# Side-chain replacements in an antibody Fv directed at SUS1

Target, transcription and mRNA export factor SUS1: MPSKNDTEALYAQVQRKLVESGEWDRIQLILMNKLNESGWTDDLRHRSKENARDMEPLSFRVLLKGLAPHIQTSIPPAIRKEMMAVIRQYVEKQFE

Starting antibody Fv: VH: DVQLQESGPSLVKPSQTLSLTCSVTGDSSSIYKLSWIRKFPGNRLEYMGYVRKSGRTSYNPSLKSRISITRDTSKNQYYLDLNSVTTEDTATYYCANQSSDYWGQGTLVTVSA VL: DIVLTQSPATLSVTPGNSVSLSCRASQSISFGLHWYQQKSHESPRLLIKYASLRASGIPSRFRGRGRGTRFRLSINSVETEDFGMYFCQQMSTDNHTFGGGTKLEIK

This is the structural model for those sequences.
């Protein structure tokens, strides 16, 4: 089994390849498109407005902390699966 | 796995409303956007519009005054209504899911007196 | 709206040879372009999504590339089942417009 340090080095290498190739930009575009189409973005916007309504003083950091549990649990499983498939295809292509 | 199937009349008279149904079987809960597309004689495709799971719609501006796309979640059905049709609306009509990896078989609609 | 211009309108090729199809957008769409194949009497078949990602079950001889306004679909070693229409579609705006198509036919 690879050590923690070997795993971290591999992550850094893969991350660098993704950024340098432009694939990171593509992955972000795909994810955002899927989240928008599923209604996730609209739901987050709605919740953000509700949580900010009585906030005084208004603080982005506090607002984000209050929203984090919803963000972590609300991504549709289908989108998560689709995004993993996109990433897998890229990684497999790099190591053929 | 999801299957899509268009149904409706194959012949519609000018000035009438063209009404089609897209029925979804299989993993119907995986659909969060349903699109309608048509193919004219001469092999040209036109995107008509979509409806999202939320009910939000978007229509091709060239059709916006005549088109309505709706859904019935209890029946796993999506609907296309196109008003005031002319012979220029003769086409094969398709529905497709959000990723466009699943399409119905298409249904030819002829608009003729 | 975003106009997609496909060229050439018709492309004749002998099986075994390779071809490249062009799609140009009237404004930048980043990677938001899909490619489809449509054979006579069939529904469109998704080939490439987001400029370069092959859809499930698509042979590796189909390859997409491009970003921004200029996109290409390559087919290496064309097979007899590849003849038919090819369309690009942009996904950057809500009106997901299609290109006019390229007909791939036997030479």
């Amino acid at each position: 089994m690879p050590s923690k340090n070997d795993t971290e080095a591999l992550y850094a290498q893969v991350q660098r390849k993704l950024v340098e190739s432009g694939e990171w930009d593509r992955i972000q575009l795909i994810l955002m498109n899927k989240l928008n189409e599923s209604g996730w973005t609209d739901d987050l916007r709605h919740r953000s407005k509700e949580n900010a309504r009585d906030m005084e003083p208004l603080s982005f950091r506090v607002l984000l902390k209050g929203l984090a549990p919803h963000i972590q649990t609300s991504i549709p499983p289908a989108i998560r699966k689709e995004m993993m498939a996109v990433i897998r295809q890229y990684v497999e292509k790099q190591f053929e | 796995d999801v299957q899509l199937q268009e149904s409706g009349p194959s012949l519609v008279k000018p000035s009438q409303t063209l009404s089609l149904t897209c029925s979804v079987t299989g993993d119907s809960s995986s659909i969060y956007k349903l699109s309608w597309i048509r193919k004219f004689p001469g092999n040209r495709l036109e995107y008509m519009g979509y409806v999202r799971k939320s009910g939000r719609t978007s229509y091709n501006p060239s059709l916006k005054s005549r088109i309505s796309i709706t859904r019935d979640t209890s029946k796993n059905q999506y609907y296309l209504d196109l008003n005031s049709v002319t012979t220029e609306d003769t086409a094969t009509y398709y529905c497709a899911n959000q990723s466009s990896d699943y399409w119905g078989q298409g249904t030819l609609v002829t608009v003729s007196a | 709206d975003i106009v997609l211009t496909q060229s050439p309108a018709t492309l004749s090729v002998t099986p075994g040879n390779s071809v490249s199809l062009s799609c140009r957008a009237s404004q930048s769409i980043s990677f938001g372009l899909h490619w489809y194949q449509q054979k006579s009497h069939e529904s469109p078949r998704l080939l490439i999504k987001y400029a370069s990602l092959r859809a499930s079950g698509i042979p590796s001889r189909f390859r997409g590339r491009g970003r921004g306004t200029r996109f290409r679909l390559s087919i290496n070693s064309v097979e007899t089942e590849d003849f038919g229409m090819y369309f690009c579609q942009q996904m950057s705006t809500d009106n997901h417009t299609f290109g006019g198509g390229t007909k791939l036919e036997i030479k």

The site lay on the helices of SUS1. Heavy-chain Tyr32, Lys33 and Arg52 gathered around target Glu37, with which Lys33 formed a salt bridge. Light-chain Phe31, Tyr50, Ser52 and Leu53 surrounded target Arg26, and the CDR-L2 loop also reached target Ile30, Val86 and Gln89. Residues are numbered sequentially along each chain, not by an antibody scheme. All structures and changes in binding were computed, not measured. Each variant was compared with its parent, the best design up to that point.

## Heavy-chain Y32D/light-chain R54L

Y32D/R54L was predicted to leave the stability of the complex about unchanged. Heavy-chain Tyr32 had rested against target Glu37, Ser38 and Ile79, whereas aspartate met Ser38 and Gly39, close to the like-charged Asp42. Light-chain Leu54 lost the backbone hydrogen bond to target Gln89. The pose shifted, and new bonds from heavy-chain Arg52 and Ser54 to target Asp42 may have offset the losses. The parent was retained.

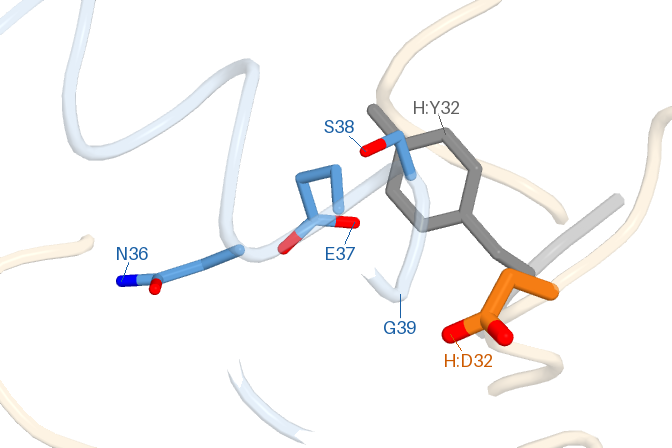
Heavy-chain Y32D near target Asn36, Glu37, Ser38 and Gly39, with the parent laid onto the new pose (old side chain gray, new orange, target blue). The close-ups each come from a single predicted structure, whose polar contacts are dashed; some don't hold up in repeat predictions, and the text doesn't count them.

## Light-chain R54K

With R54K, the modelled complex seemed just as tightly bound. Lysine preserved the hydrogen bond to target Gln89, which came from the antibody backbone and so did not require arginine. The replacement was not kept.

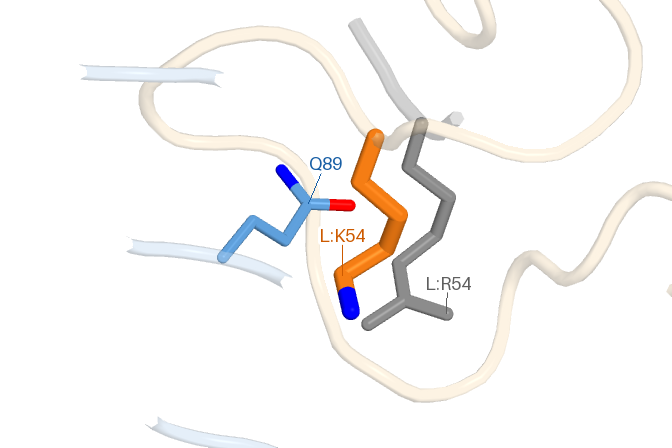
Light-chain R54K beside target Gln89.

## Light-chain S52D

Predicted affinity improved with S52D. In CDR-L2, serine had hydrogen-bonded to target Arg26, while aspartate formed salt bridges with Arg26 and Lys93 and a hydrogen bond to Tyr90. A carboxylate probably suited this basic patch better than a neutral hydroxyl. Elsewhere, heavy-chain Tyr32 and Ser99 gained hydrogen bonds to target Glu82, and light-chain Arg67 lost its salt bridge to target Asp25. This variant became the parent.

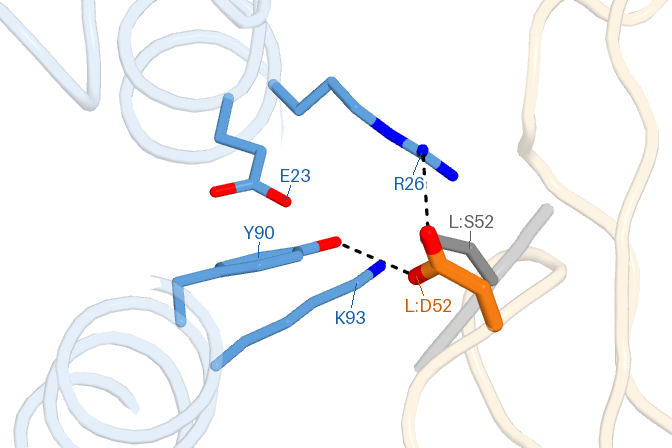
Light-chain S52D among target Glu23, Arg26, Tyr90 and Lys93.

## Light-chain S30T

S30T left the computed stability of the complex essentially as it was. Neither serine nor threonine made lasting contact with the target from this CDR-L1 position, and the parent stood.

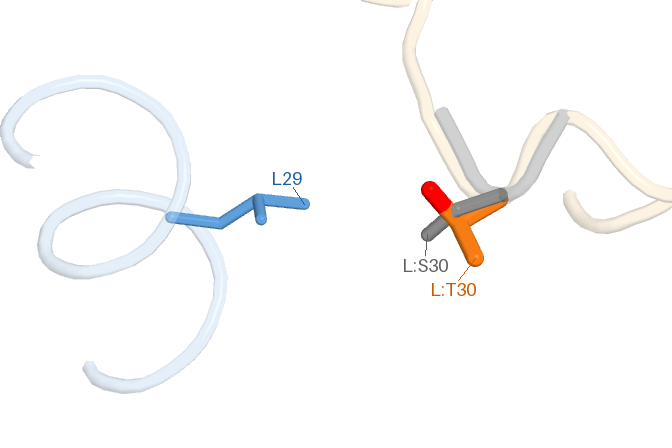
Light-chain S30T with target Leu29.

## Heavy-chain R52H

With R52H, the predicted complex seemed more loosely bound. In CDR-H2, arginine had lain against target Glu37 and hydrogen-bonded to the backbone of Asn36 and Glu37. Histidine kept only the bond to Glu37, and heavy-chain Tyr32 and Ser99 lost their bonds to target Glu82. The shorter, largely neutral ring probably lacked the reach and charge suited to this site. It was not adopted.

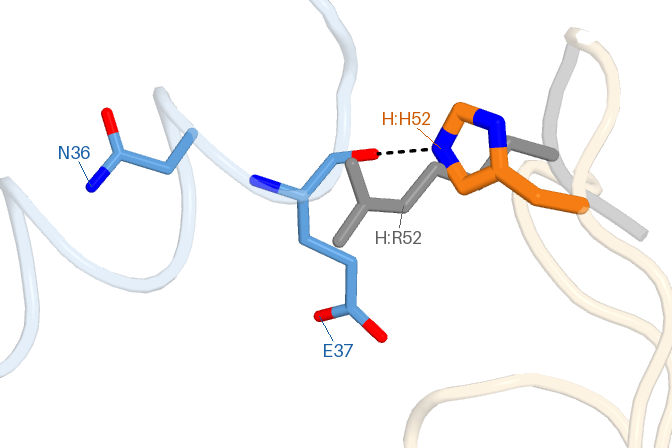
Heavy-chain R52H beside target Asn36 and Glu37.

## Light-chain Y50S/D52Q

Predicted affinity was severely compromised by Y50S/D52Q, and the pair was dropped. Light-chain Tyr50 had covered target Ile30, and Asp52 had paired with target Arg26 and Lys93. The variant could not be placed reliably on SUS1, so its contacts were unknown. Loss of the ring, the charge or both could have been responsible.

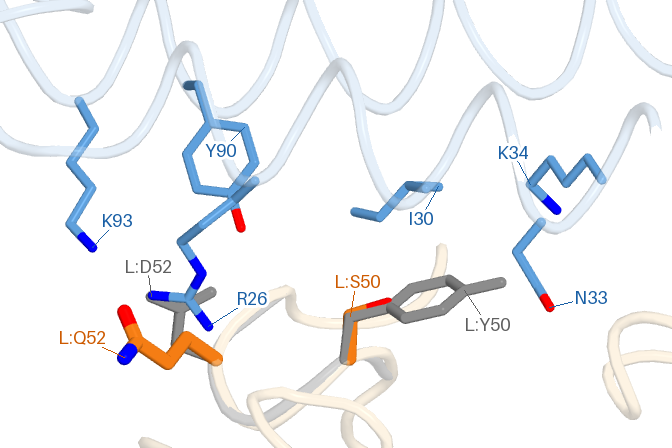
Light-chain Y50S/D52Q laid onto the parent's pose, near target Arg26, Ile30, Tyr90 and Lys93.

## Heavy-chain R52T/S99P

R52T/S99P was predicted to destabilize the complex greatly, and no dependable pose emerged. Threonine was probably too short to reproduce the arginine's contacts with target Asn36 and Glu37. In CDR-H3, proline removed the serine that had bonded to target Glu82 and may also have distorted the loop. Neither replacement was kept.

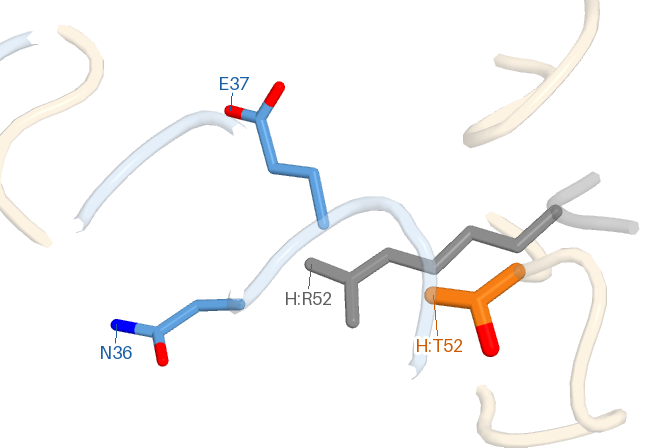
Heavy-chain R52T beside target Asn36 and Glu37.

## Heavy-chain S99R/light-chain R54N

With S99R/R54N, the modelled complex seemed far more loosely bound, and its geometry was uncertain. In the parent, which was retained, heavy-chain Ser99 bonded to target Glu82 and the backbone of light-chain Arg54 to target Gln89. Arginine could in principle pair with Glu82 but may have been too bulky in place of serine. Its effect could not be separated from that of R54N.

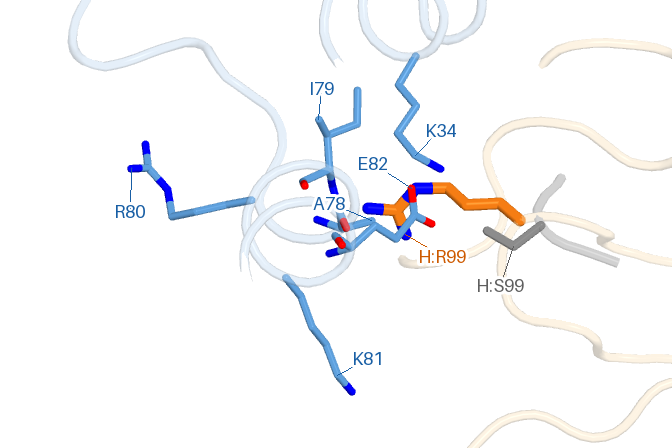
Heavy-chain S99R laid onto the parent's pose, near target Lys34, Ile79, Lys81 and Glu82.

## Heavy-chain Y32V/light-chain L53A

Computed affinity fell sharply with Y32V/L53A, which gave no credible binding mode and was discarded. Heavy-chain Tyr32 had contacted target Glu37, Ser38, Ala78, Ile79 and Glu82, while light-chain Leu53 had nestled against target Val86, Gln89 and Tyr90. Shrinking both side chains plausibly removed packing from both halves of the interface.

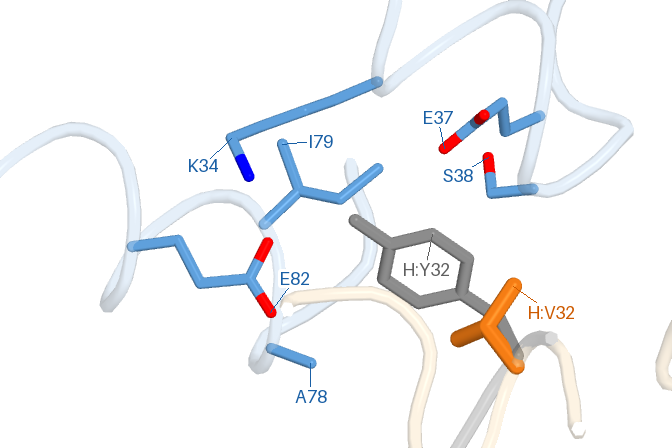
Heavy-chain Y32V laid onto the parent's pose, near target Glu37, Ser38, Ile79 and Glu82.

## Light-chain S92H

S92H was predicted to leave the complex about as stable as before. This CDR-L3 position did not engage the target with either side chain, and serine was retained.

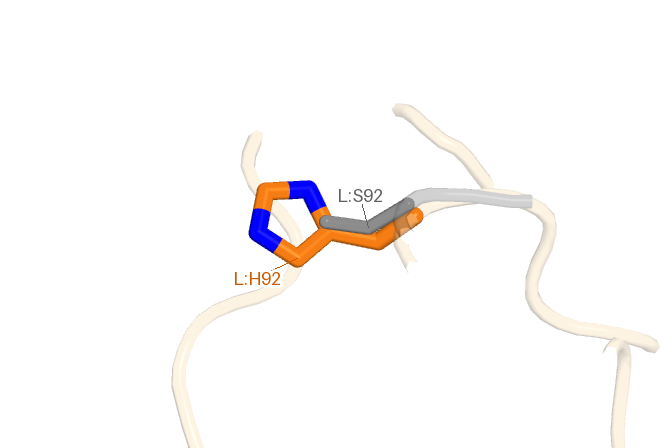
Light-chain S92H, with no target residue near enough to be drawn.

## Light-chain R54L/H96M

With R54L/H96M, the computed complex seemed much more loosely bound, with no trustworthy pose. Light-chain Arg54 had bonded to target Gln89 through its backbone, and His96 in CDR-L3 had only grazed target Glu37. These contacts did not explain so large a loss. The earlier tolerance of R54L cast suspicion on H96M, although that result involved a different parent and a different accompanying replacement. The pair was not kept.

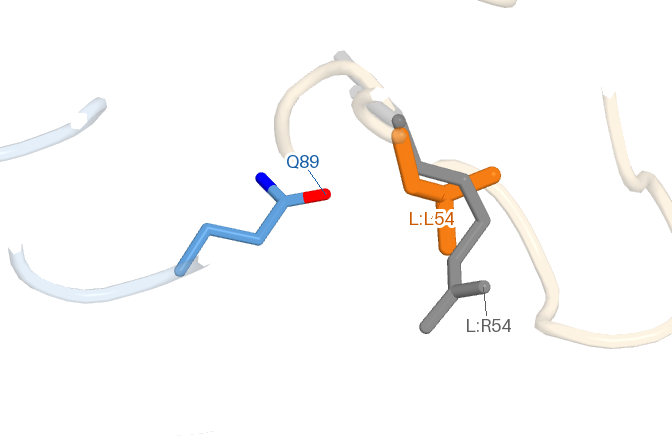
Light-chain R54L laid onto the parent's pose, beside target Gln89.

## Heavy-chain R52T/light-chain D52Q

Expected affinity was heavily compromised by R52T/D52Q, and the parent stood. The variant, whose orientation on SUS1 was unresolved, lacked both the heavy-chain arginine beside target Glu37 and the light-chain carboxylate between target Arg26 and Lys93. Threonine and glutamine can hydrogen-bond but are uncharged, so charge complementarity probably suffered at both sites.

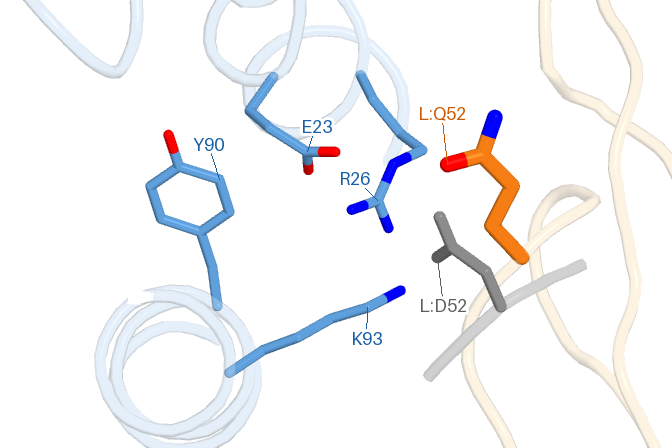
Light-chain D52Q among target Glu23, Arg26, Tyr90 and Lys93.

## Heavy-chain R52Q/light-chain L53R

R52Q/L53R strongly destabilized the modelled complex, leaving no reliable structure to inspect. Glutamine removed a positive charge beside target Glu37, while arginine put one where leucine had met the nonpolar surfaces of target Val86 and Tyr90. Either could have been costly, and neither was carried forward.

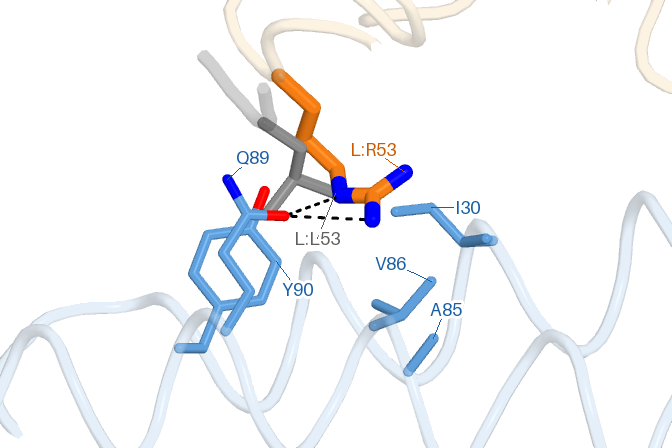
Light-chain L53R near target Ile30, Val86, Gln89 and Tyr90.

## Light-chain L53F/R54Q

With L53F/R54Q, the predicted complex seemed far looser, and the Fv could not be positioned with confidence. Phenylalanine remained hydrophobic, but its rigid ring may not have fitted the leucine's place against target Val86, Gln89 and Tyr90. A contribution from R54Q could not be excluded. The parent was retained.

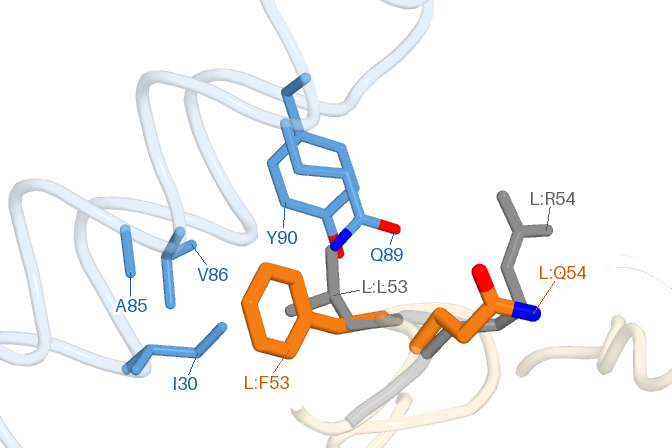
Light-chain L53F/R54Q near target Ile30, Val86, Gln89 and Tyr90.

## Heavy-chain Y32F/light-chain Y50M

Predicted affinity dropped steeply with Y32F/Y50M, and the pair was set aside. Heavy-chain Phe32 still lay against target Ser38, Ala78 and Ile79 and added Pro76, but it lost the contact with Glu37 and the hydrogen bond to Glu82. Heavy-chain Ser99 also let go of that glutamate. Light-chain Met50 still touched target Ile30 but no longer made a backbone hydrogen bond to target Arg26. Since much of the packing survived, the lost polar contacts were the likelier cause, though neither replacement was tested alone.

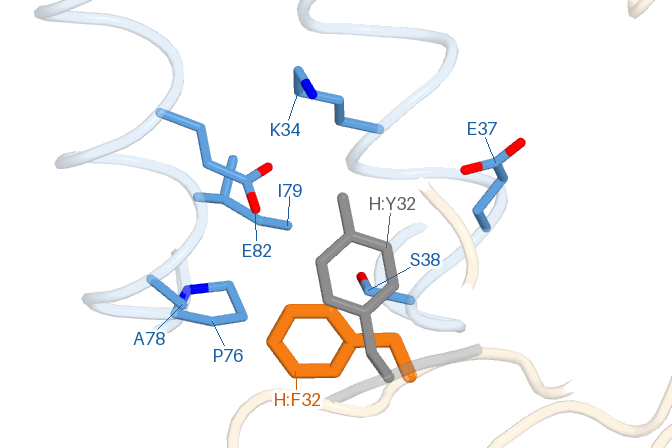
Heavy-chain Y32F among target Glu37, Ser38, Pro76, Ala78, Ile79 and Glu82.

## Light-chain S30T/G32W

S30T/G32W was predicted to stabilize the complex greatly. In CDR-L1, Gly32 had made no lasting contact, whereas tryptophan spread across target Leu29, Ile30 and Asn33, probably burying nonpolar helix surface. Light-chain Thr30 remained out of contact, and S30T alone had been neutral in the same parent, so the gain was attributable to G32W. Light-chain Tyr50 also gained a hydrogen bond to target Lys34, although framework Arg67 of the same chain came near the like-charged target Arg26. The variant became the parent, carrying both replacements.

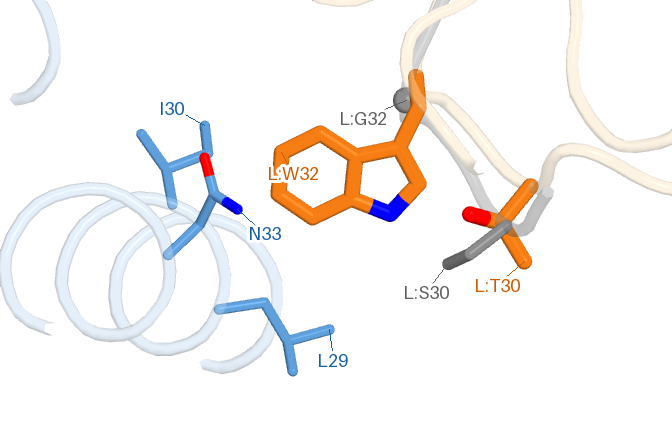
Light-chain S30T/G32W with target Leu29, Ile30 and Asn33.

## Heavy-chain S30N/Y32Q

With S30N/Y32Q, the modelled complex seemed more loosely bound. Position 30 of CDR-H1 only brushed target Ala78 before and after. Heavy-chain Gln32 kept contact with target Ser38 but gave up Glu37, Ile79 and the hydrogen bond to Glu82, suggesting that the missing tyrosine contributed. The pair was not adopted.

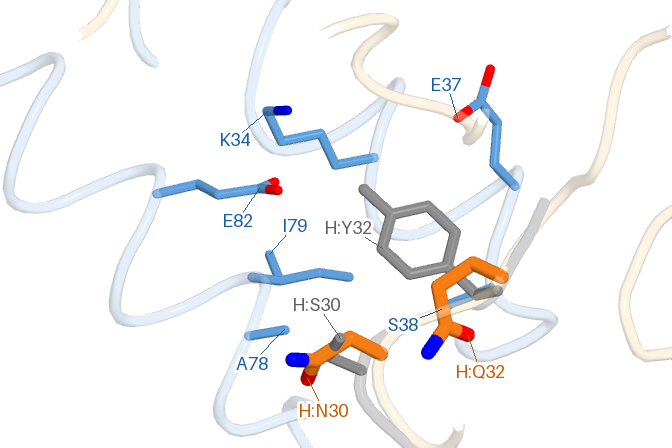
Heavy-chain S30N/Y32Q near target Glu37, Ser38, Ala78, Ile79 and Glu82.

## Heavy-chain R52Y

Computed affinity was compromised by R52Y, and arginine was retained. In this parent, arginine simply lay against target Glu37, as did tyrosine, so the contacts did not explain the loss. Removal of a positive charge near the glutamate was one possibility, consistent with the other replacements at this position.

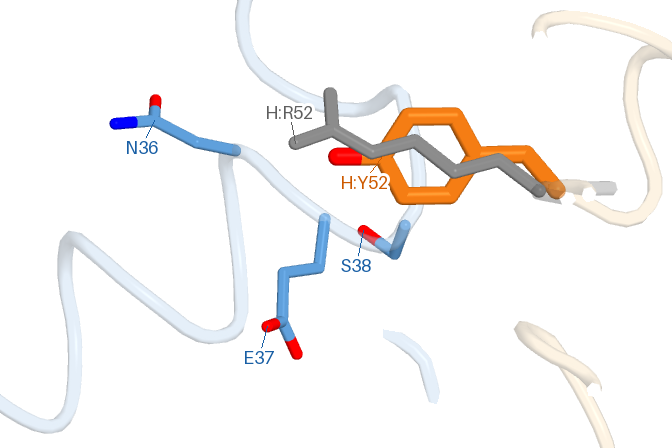
Heavy-chain R52Y beside target Asn36, Glu37 and Ser38.

## Light-chain S30T/G32W/S52D and the preferences of SUS1

The best design carried light-chain S30T/G32W/S52D and an unchanged heavy chain. It was predicted to bind far better than the starting Fv, with moderate confidence in the modelled interface.

Final sequence: VH: DVQLQESGPSLVKPSQTLSLTCSVTGDSSSIYKLSWIRKFPGNRLEYMGYVRKSGRTSYNPSLKSRISITRDTSKNQYYLDLNSVTTEDTATYYCANQSSDYWGQGTLVTVSA VL: DIVLTQSPATLSVTPGNSVSLSCRASQSITFWLHWYQQKSHESPRLLIKYADLRASGIPSRFRGRGRGTRFRLSINSVETEDFGMYFCQQMSTDNHTFGGGTKLEIK

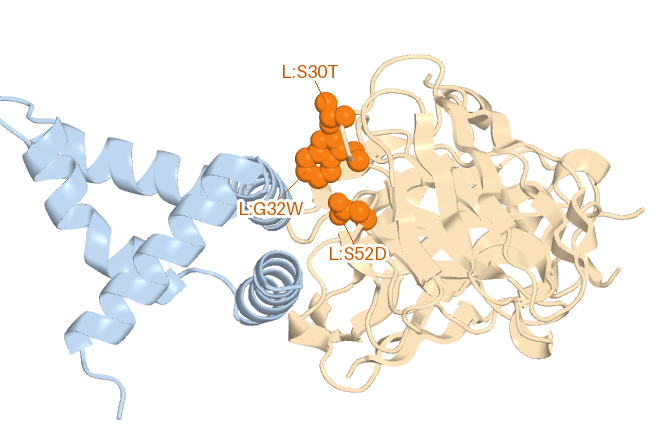
The whole final complex, with SUS1 in pale blue, the Fv in pale orange and the side chains that differ from the start as orange spheres.

On the light chain, the predictions favored a large aromatic side chain at position 32, covering target Leu29, Ile30 and Asn33, and a carboxylate at position 52, between target Arg26 and Lys93. They also favored keeping light-chain Tyr50 against target Ile30 and Lys34, and the aliphatic Leu53 against target Val86 and Tyr90, although these positions were only changed alongside others. On the heavy chain, the favored arrangement placed basic Lys33 and Arg52 beside target Glu37, with Tyr32 supplying a ring for packing and joining Gln98 and Ser99 in hydrogen bonds to target Glu82.

The predictions disfavored replacing heavy-chain Arg52. They also went against paired replacements that neutralized light-chain Asp52, altered light-chain Tyr50, Leu53 or His96, or removed the hydrogen-bonding partners of target Glu82. Little was gained from light-chain S30T or S92H, which stayed out of contact, or from light-chain R54K, where the contact ran through the backbone.